Biochemist: A tyrosine on a strand, with histidines and tryptophans for neighbours, stands out at this site on a bacterial AraC-type arabinose-binding/dimerisation domain-containing protein.

The target sequence is: MTRAPEGTAHYRSMTERRVQVTPWAGSAPPSPEELEAVLRCEGLEPHWWANGPGDVYAPHEHPYHKVLFCAEGSITFVVEPGNLKLEIRPGDRMDLPRGTRHSAVVGPRGVRCVEGWRYGSEG

The starting minibinder, 69 residues long, is: QLPELKTPEDFEKFKRENPEQFRQFQRLLREDPDDFRRAFLEFLEKTGNYEYFRALYQFYLKYPDFFLR

Structure prediction before any mutation:
Amino acid sequence: MTRAPEGTAHYRSMTERRVQVTPWAGSAPPSPEELEAVLRCEGLEPHWWANGPGDVYAPHEHPYHKVLFCAEGSITFVVEPGNLKLEIRPGDRMDLPRGTRHSAVVGPRGVRCVEGWRYGSEG
Amino acid sequence: QLPELKTPEDFEKFKRENPEQFRQFQRLLREDPDDFRRAFLEFLEKTGNYEYFRALYQFYLKYPDFFLR
Repeated sequence: MTRAPEGTAHYRSMTERRVQVTPWAGSAPPSPEELEAVLRCEGLEPHWWANGPGDVYAPHEHPYHKVLFCAEGSITFVVEPGNLKLEIRPGDRMDLPRGTRHSAVVGPRGVRCVEGWRYGSEG
Repeated sequence: QLPELKTPEDFEKFKRENPEQFRQFQRLLREDPDDFRRAFLEFLEKTGNYEYFRALYQFYLKYPDFFLR
């Protein structure tokens, strides 16, 4: 199941925090500079990374909230609970709440992403 | 000649220049997450490219989240 009709917090009544995908609405992919600007405007430091076709990230979770943009290629995240399969394409934004267990498979043309990390309370 | 992976930029450069080595390391993390140290040592015994995998392992110990997106 993909991004479009489920891009909002449709599970809020069942769980407090859910992954959210905001699909890119533009006709052309955003530039790297535009993606960095969004992250910086939210007070986040951009961290770029890339992977080759078919690379896999095993299930894990983070102690921070991740804001991630795809800049090139694609990557599919499988997010728990519910094994939600979320394909992230250029310009798409994923908000991954702290402690959300997930895995990922990089698309057939690789992926280039930029992300920022939002920690909870100070300290 | 031997890679030194101290910064996120070093790590991304390594991935770009050594995609197969990175993929092999990630496969080990995926296959034996609960016993990775032992699986990694077994892998090193089978491969002749110790220095590159040691660099990845040392970086993983400091920055595991860079291997887990």

Structural biologist: Every structure here is computed, and every verdict on binding is drawn from those predictions, with nothing measured. The model cannot place the starting binder reliably on the target.

Biochemist: What do F66->R and L68->T do in the binder's tail loop?

Structural biologist: The mutant ranks lower than the parent sequence, meaning the best design so far. Neither has a dependable pose, so contacts cannot say why.

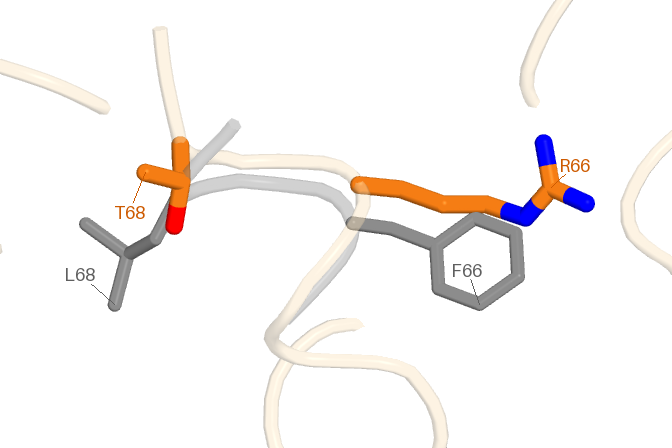
F66->R and L68->T in overlay, with no target residue nearby; close-ups show old side chains gray, new ones orange and target residues blue. Only one of the repeated predictions is pictured each time, with dashes for its possible hydrogen bonds; the text follows the consensus of the predictions, so the two can differ.

Biochemist: And Q26->I in helix 2, with R69->I at the tail's tip?

Structural biologist: A predicted loss. Both trade polar side chains for hydrophobic ones, and the placement stays uncertain.

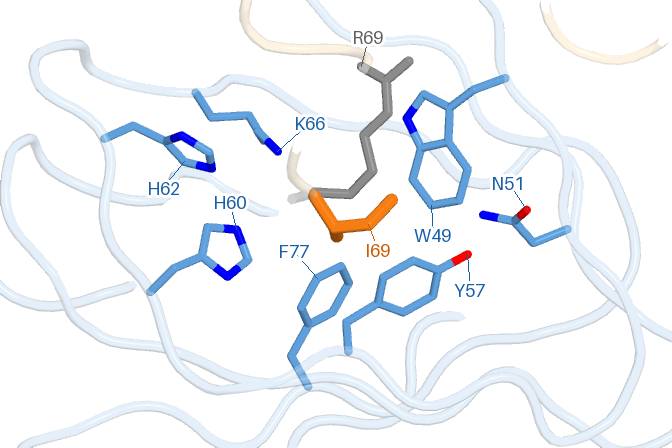
R69->I among target residues including W49, Y57 and H60.

Biochemist: How about E12->D in helix 1, with L68->M?

Structural biologist: These substitutions are expected to reduce affinity. Both are conservative, and there is no trustworthy interface to interpret.

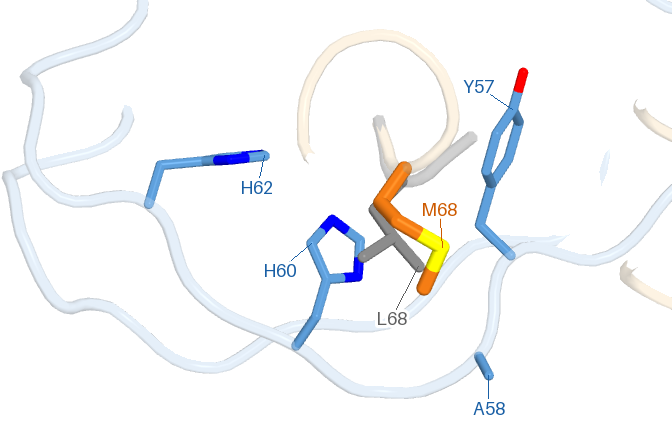
L68->M beside target Y57, A58, H60 and H62.

Biochemist: What of E12->R, with F22->Y in helix 2?

Structural biologist: That mutant is less likely to bind, by the model. Reversing a charge and adding a hydroxyl leave the pose unresolved.

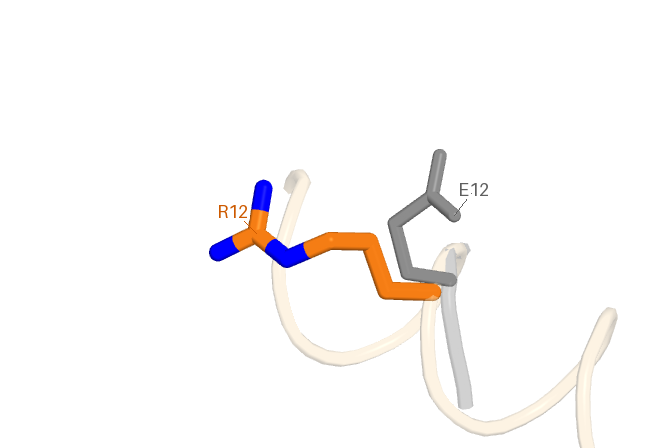
E12->R in overlay, with no target residue close by.

Biochemist: What about L44->I in helix 3, with R69->H?

Structural biologist: A large predicted gain, and this becomes the parent sequence. A defined pose emerges: binder H69 rests against target W49 and Y57, while its backbone hydrogen-bonds to target H60, H62, K66 and H102. A compact ring plausibly fits between these aromatics better than a long, charged arginine. Binder I44 makes no consistent contact, but the substitutions arrive together, so neither earns sole credit.

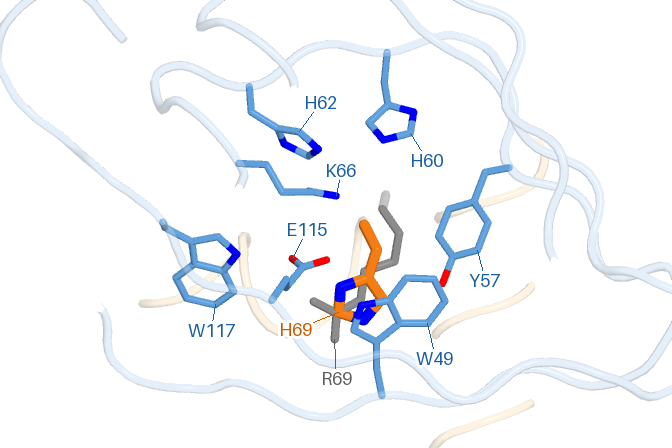
R69->H among target residues including W49, Y57, H62 and K66.

Biochemist: On that background, how do Q26->L and L68->M fare?

Structural biologist: They rank far lower. In the parent sequence, Q26 hydrogen-bonds to target N51 and Y57, and L68 lies against target Y57 and H60; the mutant has no reliable pose. Leucine cannot make those hydrogen bonds, and flexible methionine may fit less snugly.

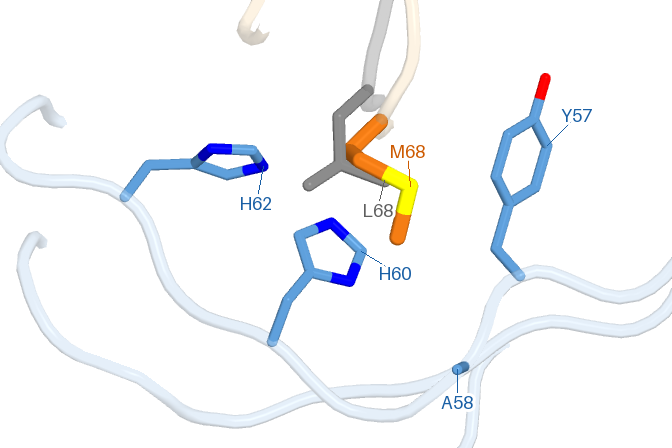
L68->M near target Y57, A58, H60 and H62.

Biochemist: And E31->Y in helix 2, with H69->N?

Structural biologist: The pair is predicted to weaken binding greatly, and the pose becomes uncertain. Binder E31 only grazes target V56 and A58, whereas H69 is closely engaged. Losing its ring against target W49 and Y57 is a likely cause, though the bulky new tyrosine could contribute.

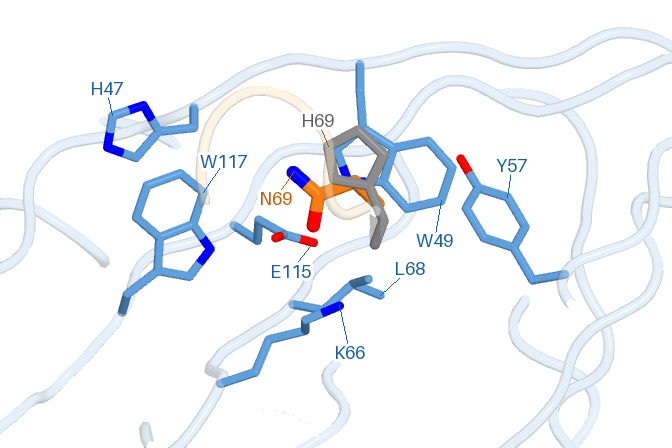
H69->N laid onto the parent pose, near target W49, Y57 and E115.

Biochemist: What happens with F11->L in helix 1 and E45->K in helix 3?

Structural biologist: The ranking is essentially unchanged, so the parent sequence stays. Neither position holds a contact with the target, before or after.

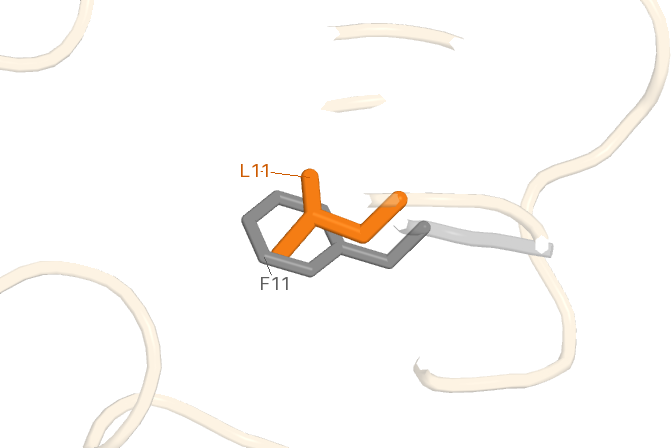
F11->L, with no target residue near enough to draw.

Biochemist: How about the loop substitutions P33->I and F67->W?

Structural biologist: A large predicted loss. Binder P33 sits against target A58 and F67 brushes target Y57, but the mutant cannot be placed with confidence. Proline may shape the turn after helix 2, or tryptophan may crowd the tail.

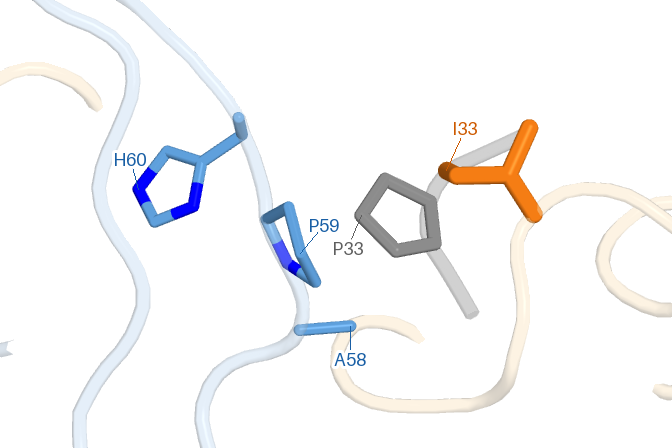
P33->I laid onto the parent pose, beside target A58, P59 and H60.

Biochemist: And Q26->H, with K62->V in helix 4?

Structural biologist: The mutant ranks about level and is not kept. Binder H26 leans on target Y57 in place of glutamine's hydrogen bonds, and binder H69 gains a hydrogen bond to target E115, so the changes may offset each other. Binder position 62 has no lasting contact either way.

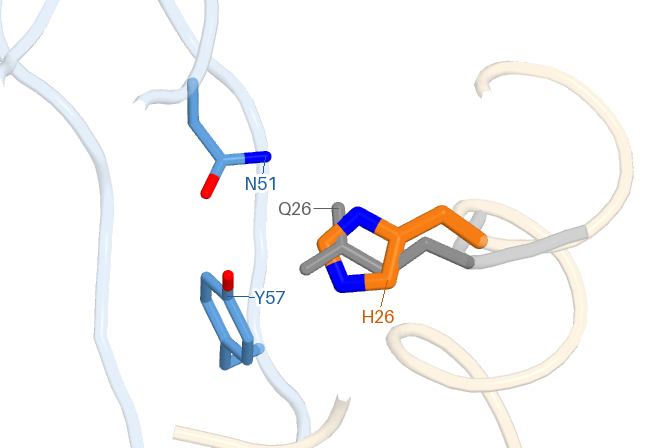
Q26->H beside target N51 and Y57.

Biochemist: What do R30->W in helix 2 and F66->Q do?

Structural biologist: They are expected to reduce affinity sharply. Binder R30 lies along target D55 and Y57, forms a salt bridge with D55, and hydrogen-bonds to the backbones of V56 and A58, the latter through its own backbone. Binder F66 nestles against target H47 and W117. The mutant has no settled pose, perhaps because it gives up both a charge pair and aromatic packing.

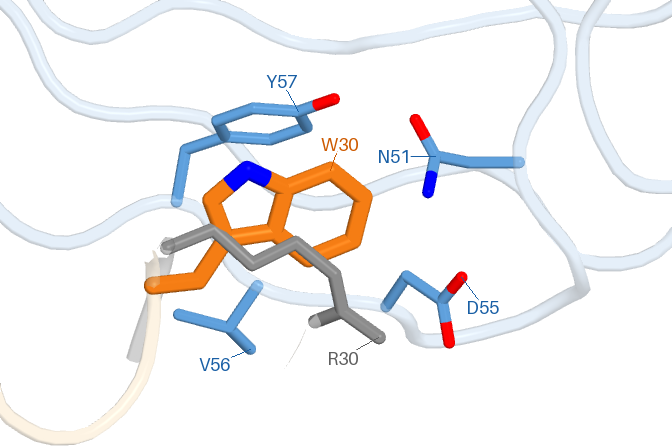
R30->W laid onto the parent pose, near target N51, D55, V56 and Y57.

Biochemist: What about P3->N in the opening loop, with D65->E in the tail?

Structural biologist: This mutant ranks higher and becomes the parent sequence. Binder E65, like the aspartate, lies against target Y64 and W117 and hydrogen-bonds to target Y119, while position 3 makes no stable contact in either form. Glutamate's extra reach might ease the geometry, but the contacts do not explain the gain or assign it to one substitution.

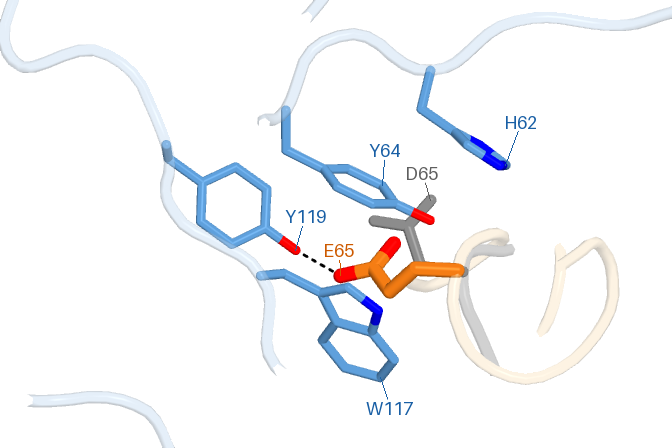
D65->E beside target H62, Y64, W117 and Y119.

Biochemist: And R38->E in helix 3, with Q58->R in helix 4?

Structural biologist: Predicted binding hardly moves, and neither is carried forward. Both alter charge at positions that, old or new, do not steadily touch the target.

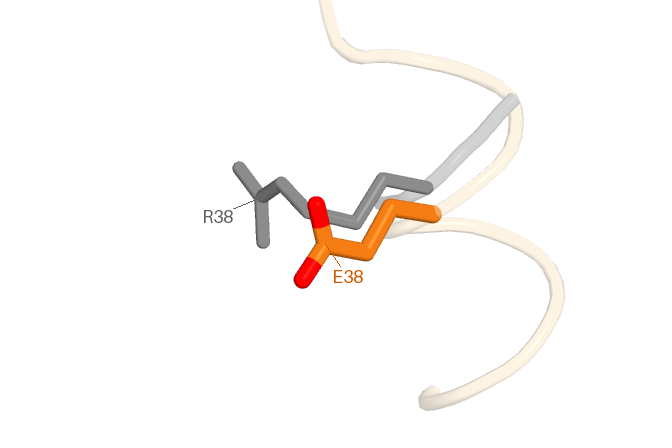
R38->E, with no target residue in range.

Biochemist: How do E31->D and L68->F compare?

Structural biologist: By the model, the mutant is much less likely to bind. Binder D31 still skims target A58, though no longer V56; F68 meets target Y57 and H60 as leucine does; and H69 even gains a hydrogen bond to target W49. These contacts leave the drop unexplained, although phenylalanine could be too bulky here.

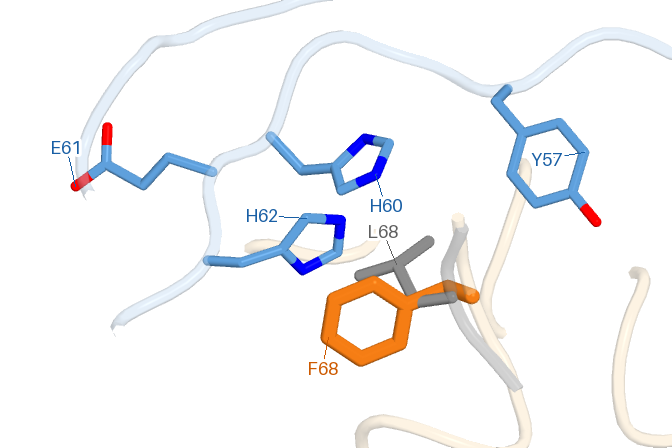
L68->F beside target Y57, H60, E61 and H62.

Biochemist: What of D34->Q, in the loop after helix 2, with L68->Q?

Structural biologist: It ranks far lower, with no dependable pose. Neutral glutamine cannot replace binder D34's salt bridge to target R101, and at position 68 it puts a polar amide where leucine meets the rings of target Y57 and H60. Either could be responsible.

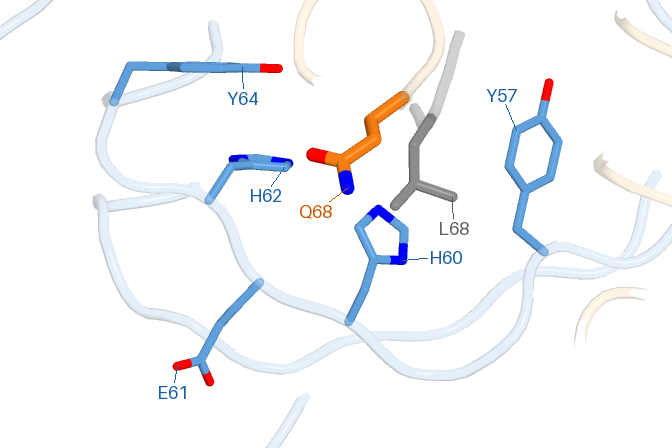
L68->Q among target residues including Y57, H60 and Y64.

Biochemist: And R30->Y with F66->E?

Structural biologist: Together they are predicted to weaken binding severely. Binder Y30 merely rests on target A58, without arginine's salt bridge or hydrogen bonds, and E66 loses the packing against target H47 and W117. The pose shifts: binder Q26 loses its hydrogen bonds and P33 leaves target A58. Binder E12 now touches target W49, and both it and binder K15 hydrogen-bond to the backbone of target A50, apparently too little to compensate.

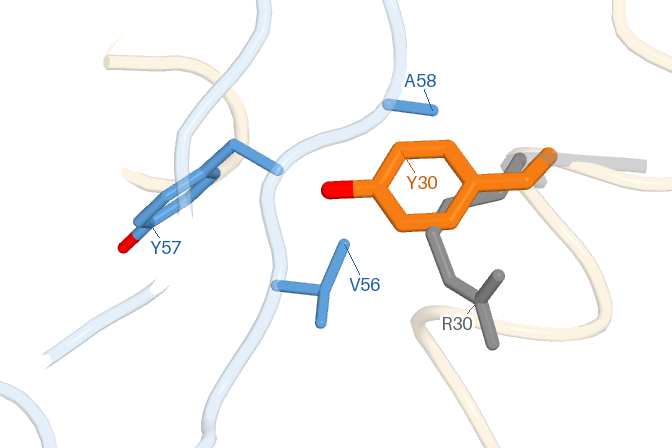
R30->Y in overlay, near target V56, Y57 and A58.

Biochemist: Which design is best overall?

Structural biologist: The one carrying P3->N, L44->I, D65->E and R69->H, which ranks far higher than the start and has a confidently modelled interface.

Its sequence is: QLNELKTPEDFEKFKRENPEQFRQFQRLLREDPDDFRRAFLEFIEKTGNYEYFRALYQFYLKYPEFFLH

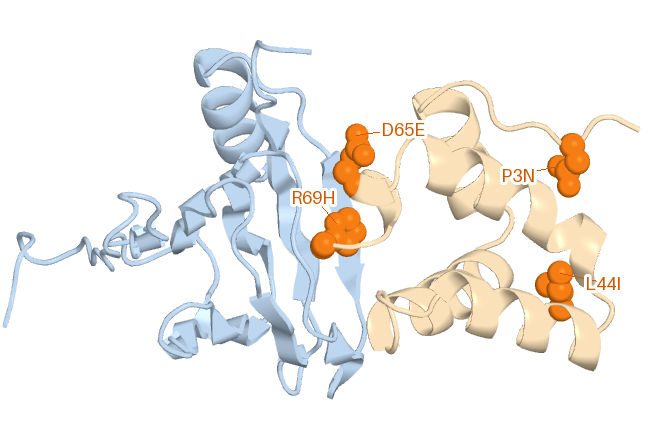
The final complex, target pale blue and binder pale orange, with side chains that differ from the start as orange spheres.

Biochemist: So what does this target want from a binder?

Structural biologist: The predictions favor two binder segments converging on target Y57. In the tail, they favor histidine at 69, against target W49 and Y57 and hydrogen-bonded to E115, with its backbone held by target H62, K66 and H102. Alongside it go leucine at 68 for target Y57 and H60, an aromatic ring at 66 for H47 and W117, and glutamate at 65 for Y64, W117 and Y119.

In helix 2 and the following loop, they favor arginine at 30 opposite target D55, proline at 33 against A58 and H60, and an acid at 34 opposite R101. Position 26 suits glutamine, with histidine apparently tolerated.

Because substitutions come in pairs, each preference is an inference. On that footing, the predictions argue against aromatics at 30, polar or charged residues at 66, and replacing binder L68 or H69, while positions away from the interface, such as 38, 45 and 58, appear to accept changes in charge.